# Mutating an antibody Fv against a BolA-like protein

The site on this eukaryotic BolA-like protein posed a mixed chemical problem. A helical stretch displayed tyrosine, tryptophan and methionine among polar and charged side chains, then ran into a loop whose glycine and alanine offered little beyond backbone. A binder had to accommodate both kinds of surface.

Target sequence: MSTDASAPEEDTVMSTIEKKITSELKPVKLEVIPAYGDPNGSHVTINVVSQAFEGKRAVQRQQMVYKVIWEEMQGAIHAVDQMKCQTPAEAGM

Starting Fv: VH: EVQLVESGGGLVQPGGSLRLSCAASGYTFSGHFLHWVRQAPGKGLEWIGGIFPFIDETIFSPKFKGRFTISADTSKNTAYLQMNSLRAEDTAVYYCARLEPYGALGYWGQGTLVTVSS VL: DIQMTQSPSSLSASVGDRVTITCRASSSVSSYYLHWYQQKPGKAPKLLIYSASTLQSGVPSRFSGSRSGTDFTLTISSLQPEDFATYYCQQLDLKTHLYTFGQGTKVEIK

This is the structural model for those sequences.
Amino acid sequence: MSTDASAPEEDTVMSTIEKKITSELKPVKLEVIPAYGDPNGSHVTINVVSQAFEGKRAVQRQQMVYKVIWEEMQGAIHAVDQMKCQTPAEAGM
Amino acid sequence: EVQLVESGGGLVQPGGSLRLSCAASGYTFSGHFLHWVRQAPGKGLEWIGGIFPFIDETIFSPKFKGRFTISADTSKNTAYLQMNSLRAEDTAVYYCARLEPYGALGYWGQGTLVTVSS
Amino acid sequence: DIQMTQSPSSLSASVGDRVTITCRASSSVSSYYLHWYQQKPGKAPKLLIYSASTLQSGVPSRFSGSRSGTDFTLTISSLQPEDFATYYCQQLDLKTHLYTFGQGTKVEIK
Repeated sequence: MSTDASAPEEDTVMSTIEKKITSELKPVKLEVIPAYGDPNGSHVTINVVSQAFEGKRAVQRQQMVYKVIWEEMQGAIHAVDQMKCQTPAEAGM
Repeated sequence: EVQLVESGGGLVQPGGSLRLSCAASGYTFSGHFLHWVRQAPGKGLEWIGGIFPFIDETIFSPKFKGRFTISADTSKNTAYLQMNSLRAEDTAVYYCARLEPYGALGYWGQGTLVTVSS
Repeated sequence: DIQMTQSPSSLSASVGDRVTITCRASSSVSSYYLHWYQQKPGKAPKLLIYSASTLQSGVPSRFSGSRSGTDFTLTISSLQPEDFATYYCQQLDLKTHLYTFGQGTKVEIK
């Protein structure tokens, strides 16, 4: 967004999402992958491995991720094309 | 096809309350932001706020925060606008609209008229 | 907060005229997040152009949008009878997540 001299290195929508998910869900593995042909990152795939998902059903896990990033969903992110939410045990970690 | 239908408008006295409904069909209701926009007679469009029903998160114009609340019932594919402490200046047609990419409002209901008058 | 000021507030024009409506932002606004709506009396607004210059499906090619600095422009190259309406710009501010409409421009038949 901002590219300016007075600010730290510019955060992208992707880096903002990565930082927010890392802070809130403390994943052992996180991938935020923009879709082909969309350098603005409006379609993404999100893979999250976090102990925070322990005891949660699939819909609940997805809601946990969306609650972290819903502000970005208003404009910059059109869709999460795929979302995989696993515990470390489920991911063989 | 996407359809949005507002209802619940009518005549109400100052200080009163009213709940508007926006019934949605033709798309996955929980997966899209839904917004409320109003228009006083002869005036322009004014954004009120919106909701993302899947997670029940809302956002409001600072002007309306506190007096108005937004909710949704995903089992009925319906969003609600609760308006309290109504004033004459709240007289308007109230629209619901679905958010599209980049913050555009691509689908609108027909509107429902709220008249606040003694 | 970003204010959107439309000019003119109203205009009268004849069928066939070229019509230009300007929406000025009080500070920088991304073209991606600036949109135009058409509203006829007694009807809901209709999305006309999104992301400053992309025509919504079904919108005639006589409509176009452009940008110069903080000025966004809607142009109707040859005004038709069905184009007499009020036009609004609208933006989304990514910092505040606030949605702002311009005050509208009424296009009337001369």

All structures and binding outcomes described here came from a predictive model and were not measured. Binder residues carry H: or L: for the heavy or light chain, and unprefixed residues belong to the target. Numbering is sequential along each chain.

The starting design laid CDR-H1 and CDR-H2 along the target from Val59 to Gln74, with CDR-H3 and the light chain around the end of the helix and nearby loops. It served as the first baseline, the best design so far, from which each mutant was made and against which it was judged.

1. With H:phenylalanine 33 changed to tyrosine and H:isoleucine 55 to valine, binding was predicted to be poorer. H:Tyr33 kept its contacts with Trp70, Met73 and Gln74 and added a hydrogen bond to the Trp70 backbone, while H:Glu57 gained a salt bridge to Lys67. The shorter H:Val55, however, no longer reached Trp70. Lost packing may have outweighed the polar gains, and the pair was dropped.

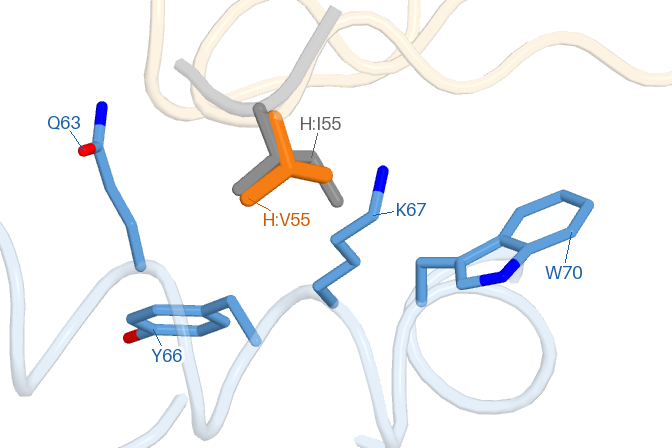
H:isoleucine 55 to valine is shown with the old side chain gray, the new one orange, and target residues Gln63, Tyr66, Lys67 and Trp70 blue. Only one of the repeated predictions is pictured each time, with dashes for its possible hydrogen bonds; the text counts only contacts that most of the models share.

2. On mutating L:tyrosine 32 to asparagine and L:tyrosine 33 to leucine, predicted binding went up. L:Tyr32 had hydrogen-bonded to Asn40 and L:Tyr33 had rested on Gly75, yet neither replacement held a lasting contact. Instead, H:Tyr102 settled against Asn40. Removing two bulky CDR-L1 rings perhaps made room for CDR-H3, though the contacts explained little of the gain. This mutant became the baseline.

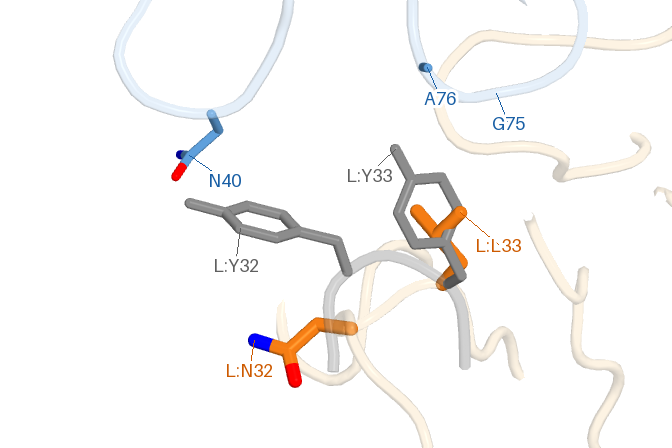
L:tyrosine 32 to asparagine and L:tyrosine 33 to leucine are shown with Asn40, Gly75 and Ala76.

3. Once H:phenylalanine 33 was changed to leucine and H:leucine 99 to alanine, the modelled grip was far looser than the baseline's. H:Leu33 lost Met73, and H:Ala99 gave up Gln74 and only grazed His78. The binder shifted, and the hydrogen bond from L:Tyr99 to Gln74 disappeared. Shrinking two hydrophobic side chains probably left the end of the helix poorly supported.

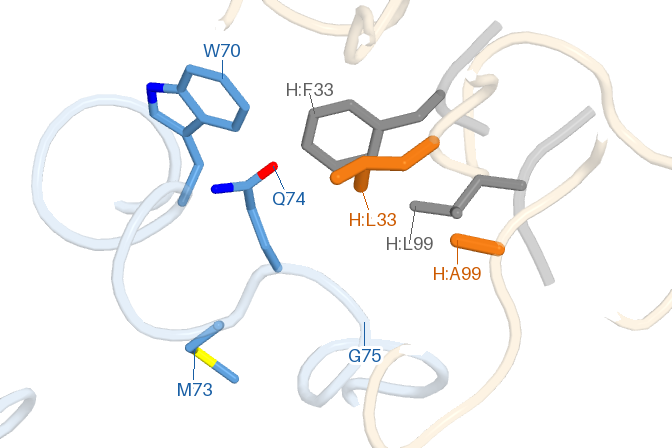
H:phenylalanine 33 to leucine and H:leucine 99 to alanine appear beside Trp70, Met73, Gln74 and Gly75.

4. Predicted binding after changing H:phenylalanine 54 to isoleucine and H:isoleucine 59 to tyrosine was on par with the baseline. H:Ile54 kept Tyr66 and the backbone hydrogen bond to Gln63, but lost the ring's packing against Val59, Gln62 and Gln63. H:Tyr59 reached Gln74 as well as Trp70, and H:Phe52 gained Trp70 and Met73. Gains and losses may have cancelled, and neither mutation was kept.

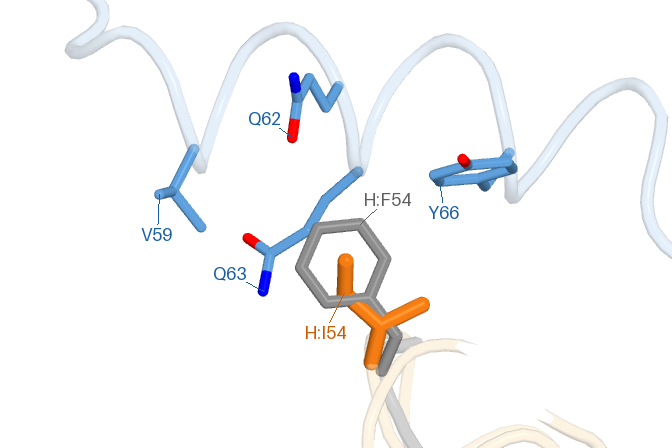
H:phenylalanine 54 to isoleucine is shown with Val59, Gln62, Gln63 and Tyr66.

5. With H:glycine 103 changed to lysine and L:tyrosine 99 to arginine, binding was expected to be poorer. Where glycine had only brushed Gln74 and Gly75, H:Lys103 hydrogen-bonded to the backbones of Met73 and Ile77 and lay against Gly75 and His78. But L:Arg99 lost the tyrosine's hydrogen bond to Gln74, and H:Leu99 also left that residue. Those losses, or the burden of two new positive charges, could have been responsible.

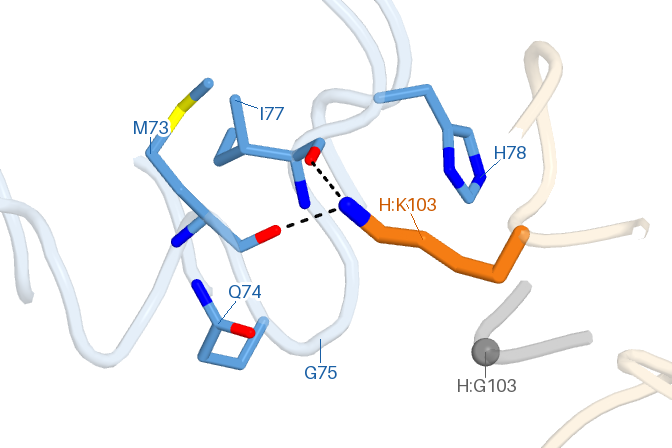
H:glycine 103 to lysine is drawn with Met73, Gln74, Gly75, Ile77 and His78.

6. On mutating H:glycine 103 to lysine and L:leucine 92 to phenylalanine, computed binding rose. The CDR-H3 lysine donated hydrogen bonds to the backbones of Met73, Gly75 and Ile77, and L:Phe92 covered Gly75, which leucine had scarcely reached. H:Phe52 gained Trp70 and Met73, although some packing against Gln74 and Asn40 was lost. An ammonium group suits the free carbonyls at a helix end, but mutant 5 suggested that the accompanying mutation mattered too. Both mutations entered the baseline.

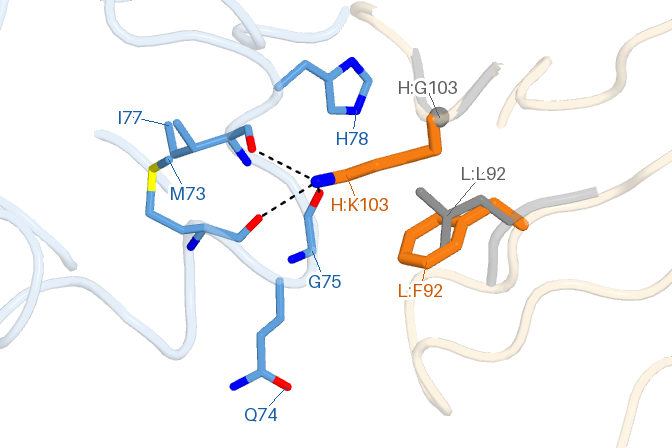
H:glycine 103 to lysine and L:leucine 92 to phenylalanine appear near Met73, Gly75 and Ile77, with the old binder overlaid on the new pose.

7. Once H:phenylalanine 33 and L:leucine 33 were both changed to glutamine, the binder was predicted to hold far more loosely. H:Gln33 kept Trp70 but lost Met73, while L:Gln33, like the leucine, made no stable contact. H:Ile59 also left Trp70, H:Lys103 left His78, and L:Leu94 left Ala76. A flexible amide was probably a poor substitute for a ring on this nonpolar patch.

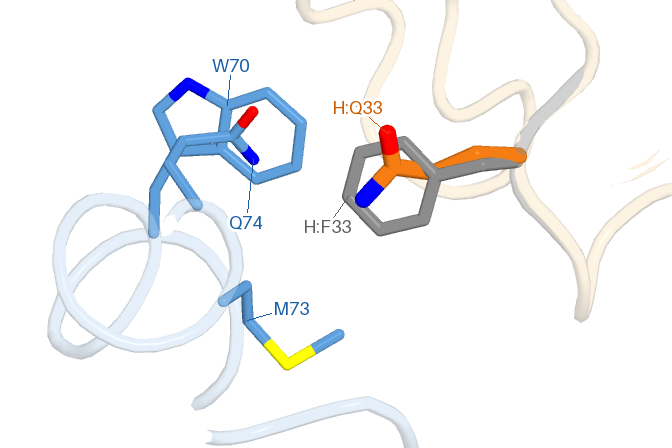
H:phenylalanine 33 to glutamine is shown with Trp70, Met73 and Gln74.

8. Modelled binding after changing H:proline 101 to histidine and L:histidine 97 to lysine roughly matched the baseline. H:His101 lay against His43, as proline had, and added a hydrogen bond to it. L:Lys97 preserved the contacts with Gln74 and Gly75. A new hydrogen bond often just replaces one to water, which may explain the lack of gain. The baseline stood.

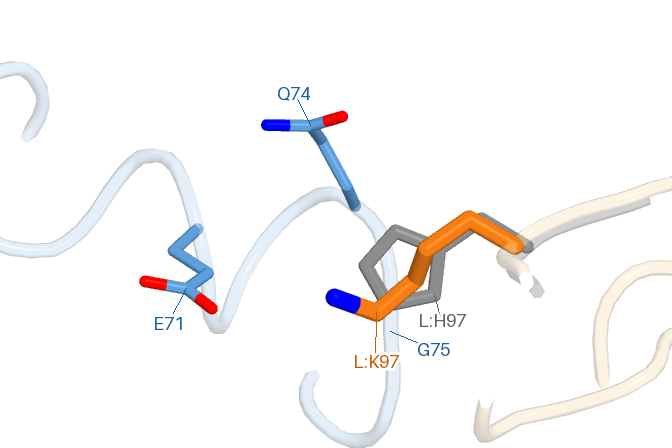
L:histidine 97 to lysine appears beside Glu71, Gln74 and Gly75.

9. With H:tyrosine 102 changed to glutamine and L:histidine 97 to leucine, binding was predicted to be comparable. H:Gln102 lost the tyrosine's packing and backbone hydrogen bond with His78, merely skimming it and Ser42. L:Leu97 kept Gln74 but not Gly75. The lost contacts seemed to contribute little, and neither mutation was adopted.

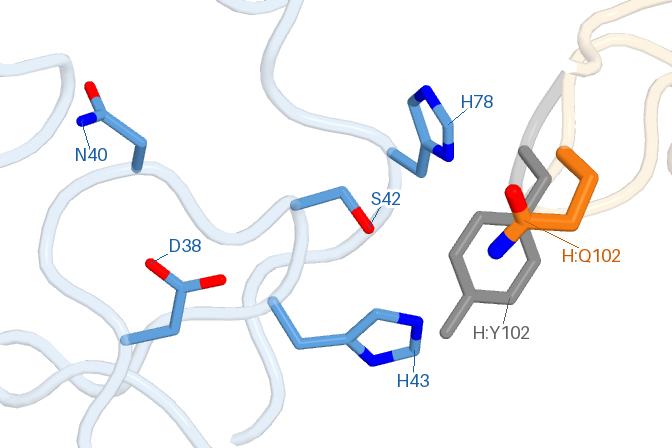
H:tyrosine 102 to glutamine is drawn with Asp38, Asn40, Ser42, His43 and His78.

10. On mutating H:phenylalanine 54 to glutamine and L:leucine 33 to histidine, predicted binding fell sharply. H:Gln54 hydrogen-bonded to Gln62 and kept Tyr66 and the backbone bond to Gln63, but surrendered the ring's other packing. L:His33 stayed clear of the target, while H:Lys103 lost His78 and L:His97 traded Gly75 for Glu71. Isoleucine had shed the same packing in mutant 4 without a net penalty, so polarity or the differing partner mutations probably mattered.

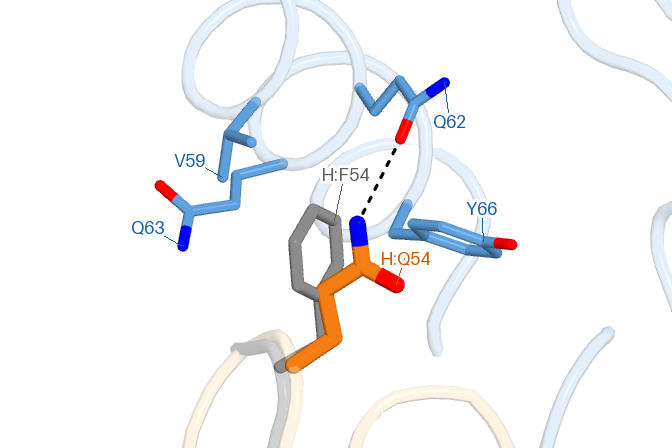
H:phenylalanine 54 to glutamine is shown with Val59, Gln62, Gln63 and Tyr66.

11. Once H:isoleucine 55 was changed to threonine and L:leucine 33 to isoleucine, the computed grip was much weaker. H:Thr55 retained Tyr66 and Lys67 but lost Gln63 and Trp70, and L:Ile33 again found no lasting contact. The likeliest cause was a smaller, polar side chain where hydrocarbon had spanned the target's two aromatic rings.

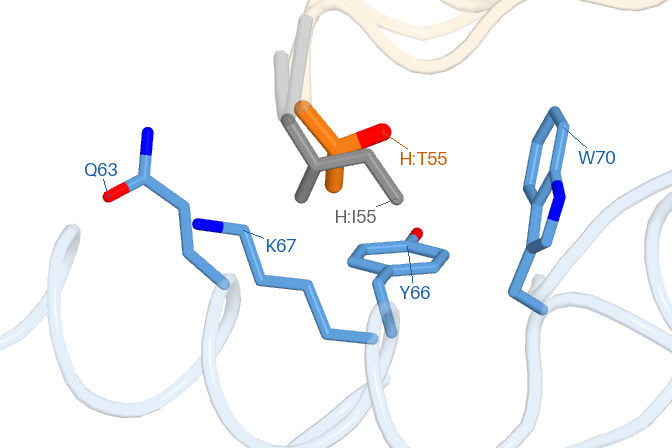
H:isoleucine 55 to threonine appears beside Gln63, Tyr66, Lys67 and Trp70.

12. Predicted binding after changing H:glutamate 57 to lysine and H:lysine 103 to glycine was worse than the baseline's. H:Lys57 still leaned on Trp70, but H:Gly103 replaced the lysine's hydrogen bonds with a backbone-to-backbone bond to Gln74. The binder moved, separating H:Phe52 from Trp70 and L:Phe92 from Gly75. H:Lys103 may have anchored the pose, although a new positive charge near Lys67 could also have hurt.

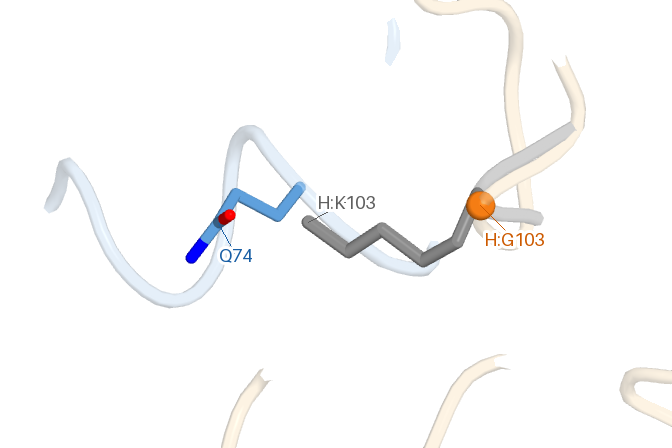
H:lysine 103 to glycine is shown near Gln74, with the old binder overlaid on the new pose.

13. With H:glycine 31 changed to leucine and L:leucine 33 to tyrosine, binding was expected to be better. Glycine had made no stable contact, whereas H:Leu31 reached from CDR-H1 onto Tyr66. The restored L:Tyr33 only grazed Ala76. H:Lys103 lost its Ile77 bond and His78 contact, and L:His97 exchanged Gly75 for Glu71. Burying more of Tyr66 was a plausible source of the gain, though not tested alone. Both mutations were carried forward.

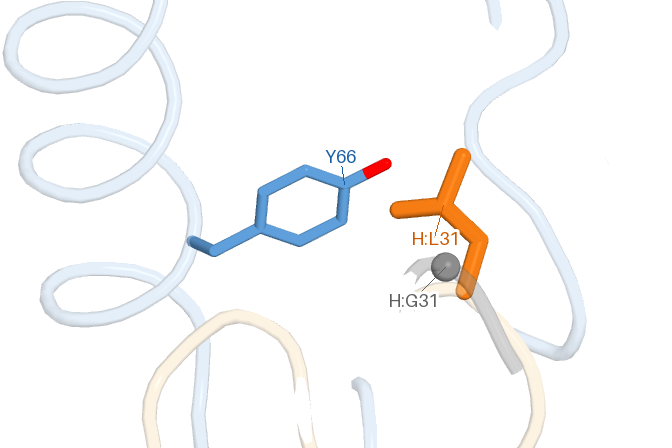
H:glycine 31 to leucine is drawn with Tyr66.

14. On mutating H:phenylalanine 33 to leucine and H:phenylalanine 52 to valine, modelled binding dropped steeply. Both rings had pressed against Trp70 and Met73, and H:Phe52 against Tyr66 too. H:Leu33 now only brushed Met73 and His78, H:Val52 held no contact, and the binder changed position. Hydrophobicity alone apparently could not replace the size and flat faces of the rings.

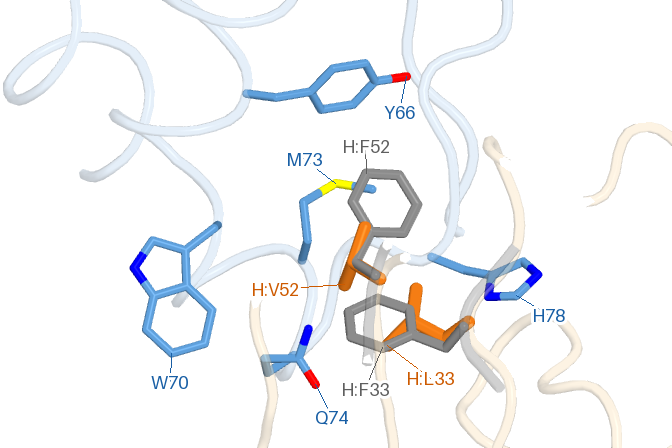
H:phenylalanine 33 to leucine and H:phenylalanine 52 to valine appear with Tyr66, Trp70, Met73 and His78.

15. Once H:isoleucine 55 was changed to valine and H:proline 101 to phenylalanine, the predicted hold was looser. H:Val55 touched the same residues as isoleucine, and H:Phe101 added His43 to the proline's His78 contact. The contacts did not explain the decline, although valine had also been part of the setback in mutant 1.

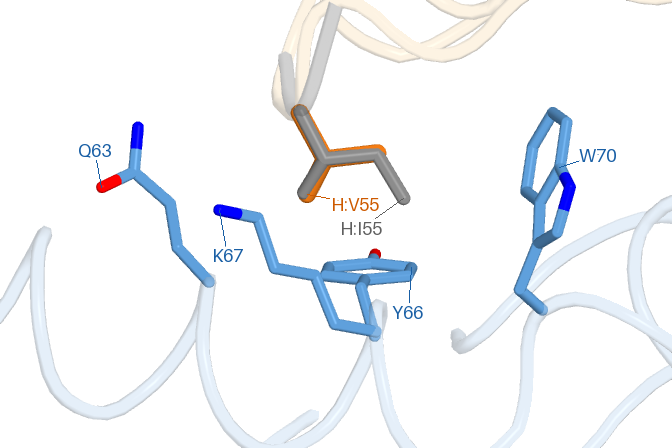
H:isoleucine 55 to valine is shown with Gln63, Tyr66, Lys67 and Trp70.

16. Computed binding after changing H:phenylalanine 52 to tyrosine and H:phenylalanine 54 to isoleucine was worse than the baseline's. H:Tyr52 kept Tyr66, Trp70 and Met73, while H:Ile54 again lost packing against Val59, Gln62 and Gln63. Contacts around His78 rearranged, and L:His97 left Glu71. Unlike mutant 4, this pair offered no new packing along the helix, which may have left the loss uncompensated.

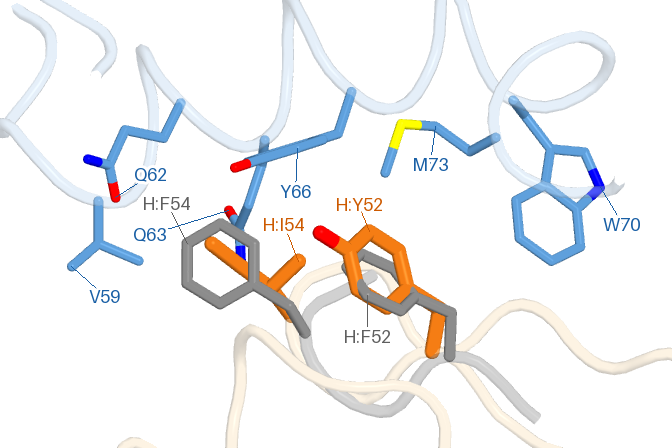
H:phenylalanine 52 to tyrosine and H:phenylalanine 54 to isoleucine are drawn with Val59, Gln62, Gln63, Tyr66, Trp70 and Met73.

17. With H:isoleucine 55 changed to arginine and L:histidine 97 to glycine, binding was predicted to be far poorer. The binder could not be placed reliably, so its new contacts were unknown. Arginine would have brought a long, charged side chain into the isoleucine's place beside Lys67 and Trp70, and glycine removed a ring that had touched Glu71 and Gln74. Either could have contributed.

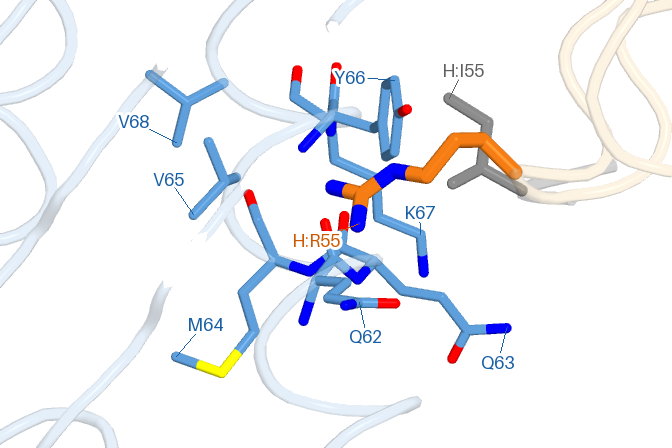
H:isoleucine 55 to arginine is shown near Gln62 through Val68, with the mutant overlaid on the baseline pose.

18. On mutating H:lysine 103 to threonine and L:phenylalanine 92 to glutamine, predicted binding went down. H:Thr103 made a backbone-to-backbone bond with Gln74 in place of the lysine's bonds to Met73 and Gly75. L:Gln92 left Gly75 to hydrogen-bond with Gln74. The binder shifted, taking H:Phe33 and H:Phe52 off Met73, which again suggested that the lysine helped to set the pose.

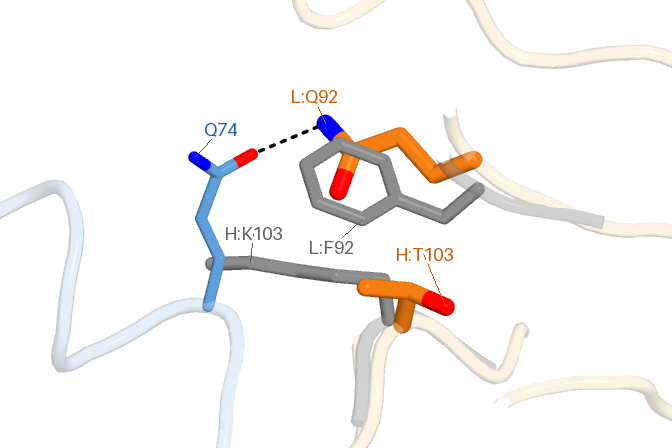
H:lysine 103 to threonine and L:phenylalanine 92 to glutamine appear near Gln74, with the old binder overlaid on the new pose.

The best design overall was mutant 13, which had a confidently modelled interface and far better predicted binding than the start. It carried H:Leu31, H:Lys103, L:Asn32 and L:Phe92, with L:Tyr33 restored.

Final Fv: VH: EVQLVESGGGLVQPGGSLRLSCAASGYTFSLHFLHWVRQAPGKGLEWIGGIFPFIDETIFSPKFKGRFTISADTSKNTAYLQMNSLRAEDTAVYYCARLEPYKALGYWGQGTLVTVSS VL: DIQMTQSPSSLSASVGDRVTITCRASSSVSSNYLHWYQQKPGKAPKLLIYSASTLQSGVPSRFSGSRSGTDFTLTISSLQPEDFATYYCQQFDLKTHLYTFGQGTKVEIK

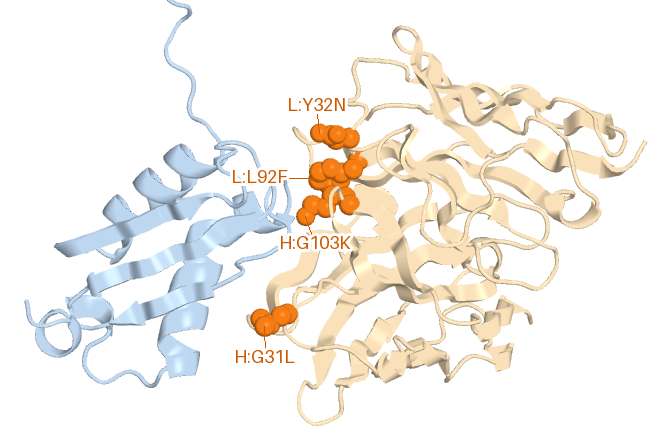
The final complex is shown with the target pale blue, the binder pale orange, and side chains that differ from the start as orange spheres.

Because mutations came in pairs, the preferences of single positions remained inferences. Along the helix, the predictions favored broad nonpolar cover: H:Phe33 and H:Phe52 over Trp70 and Met73, H:Phe54 reaching toward Val59, H:Ile55 spanning Tyr66 and Trp70, and H:Leu31 on Tyr66. Where the helix ended, they favored a long hydrogen-bond donor, H:Lys103, directed at backbone carbonyls, together with the flat ring of L:Phe92 on Gly75. H:Pro101, H:Tyr102 and L:His97 tolerated some substitutions without benefit.

The predictions disfavored smaller or more polar replacements in the heavy chain's hydrophobic cluster, even those that added a hydrogen bond, and also pairs that removed H:Lys103. The favored binder covered the target's aromatic face with large hydrophobic side chains and supplied a donor to the exposed backbone beside it.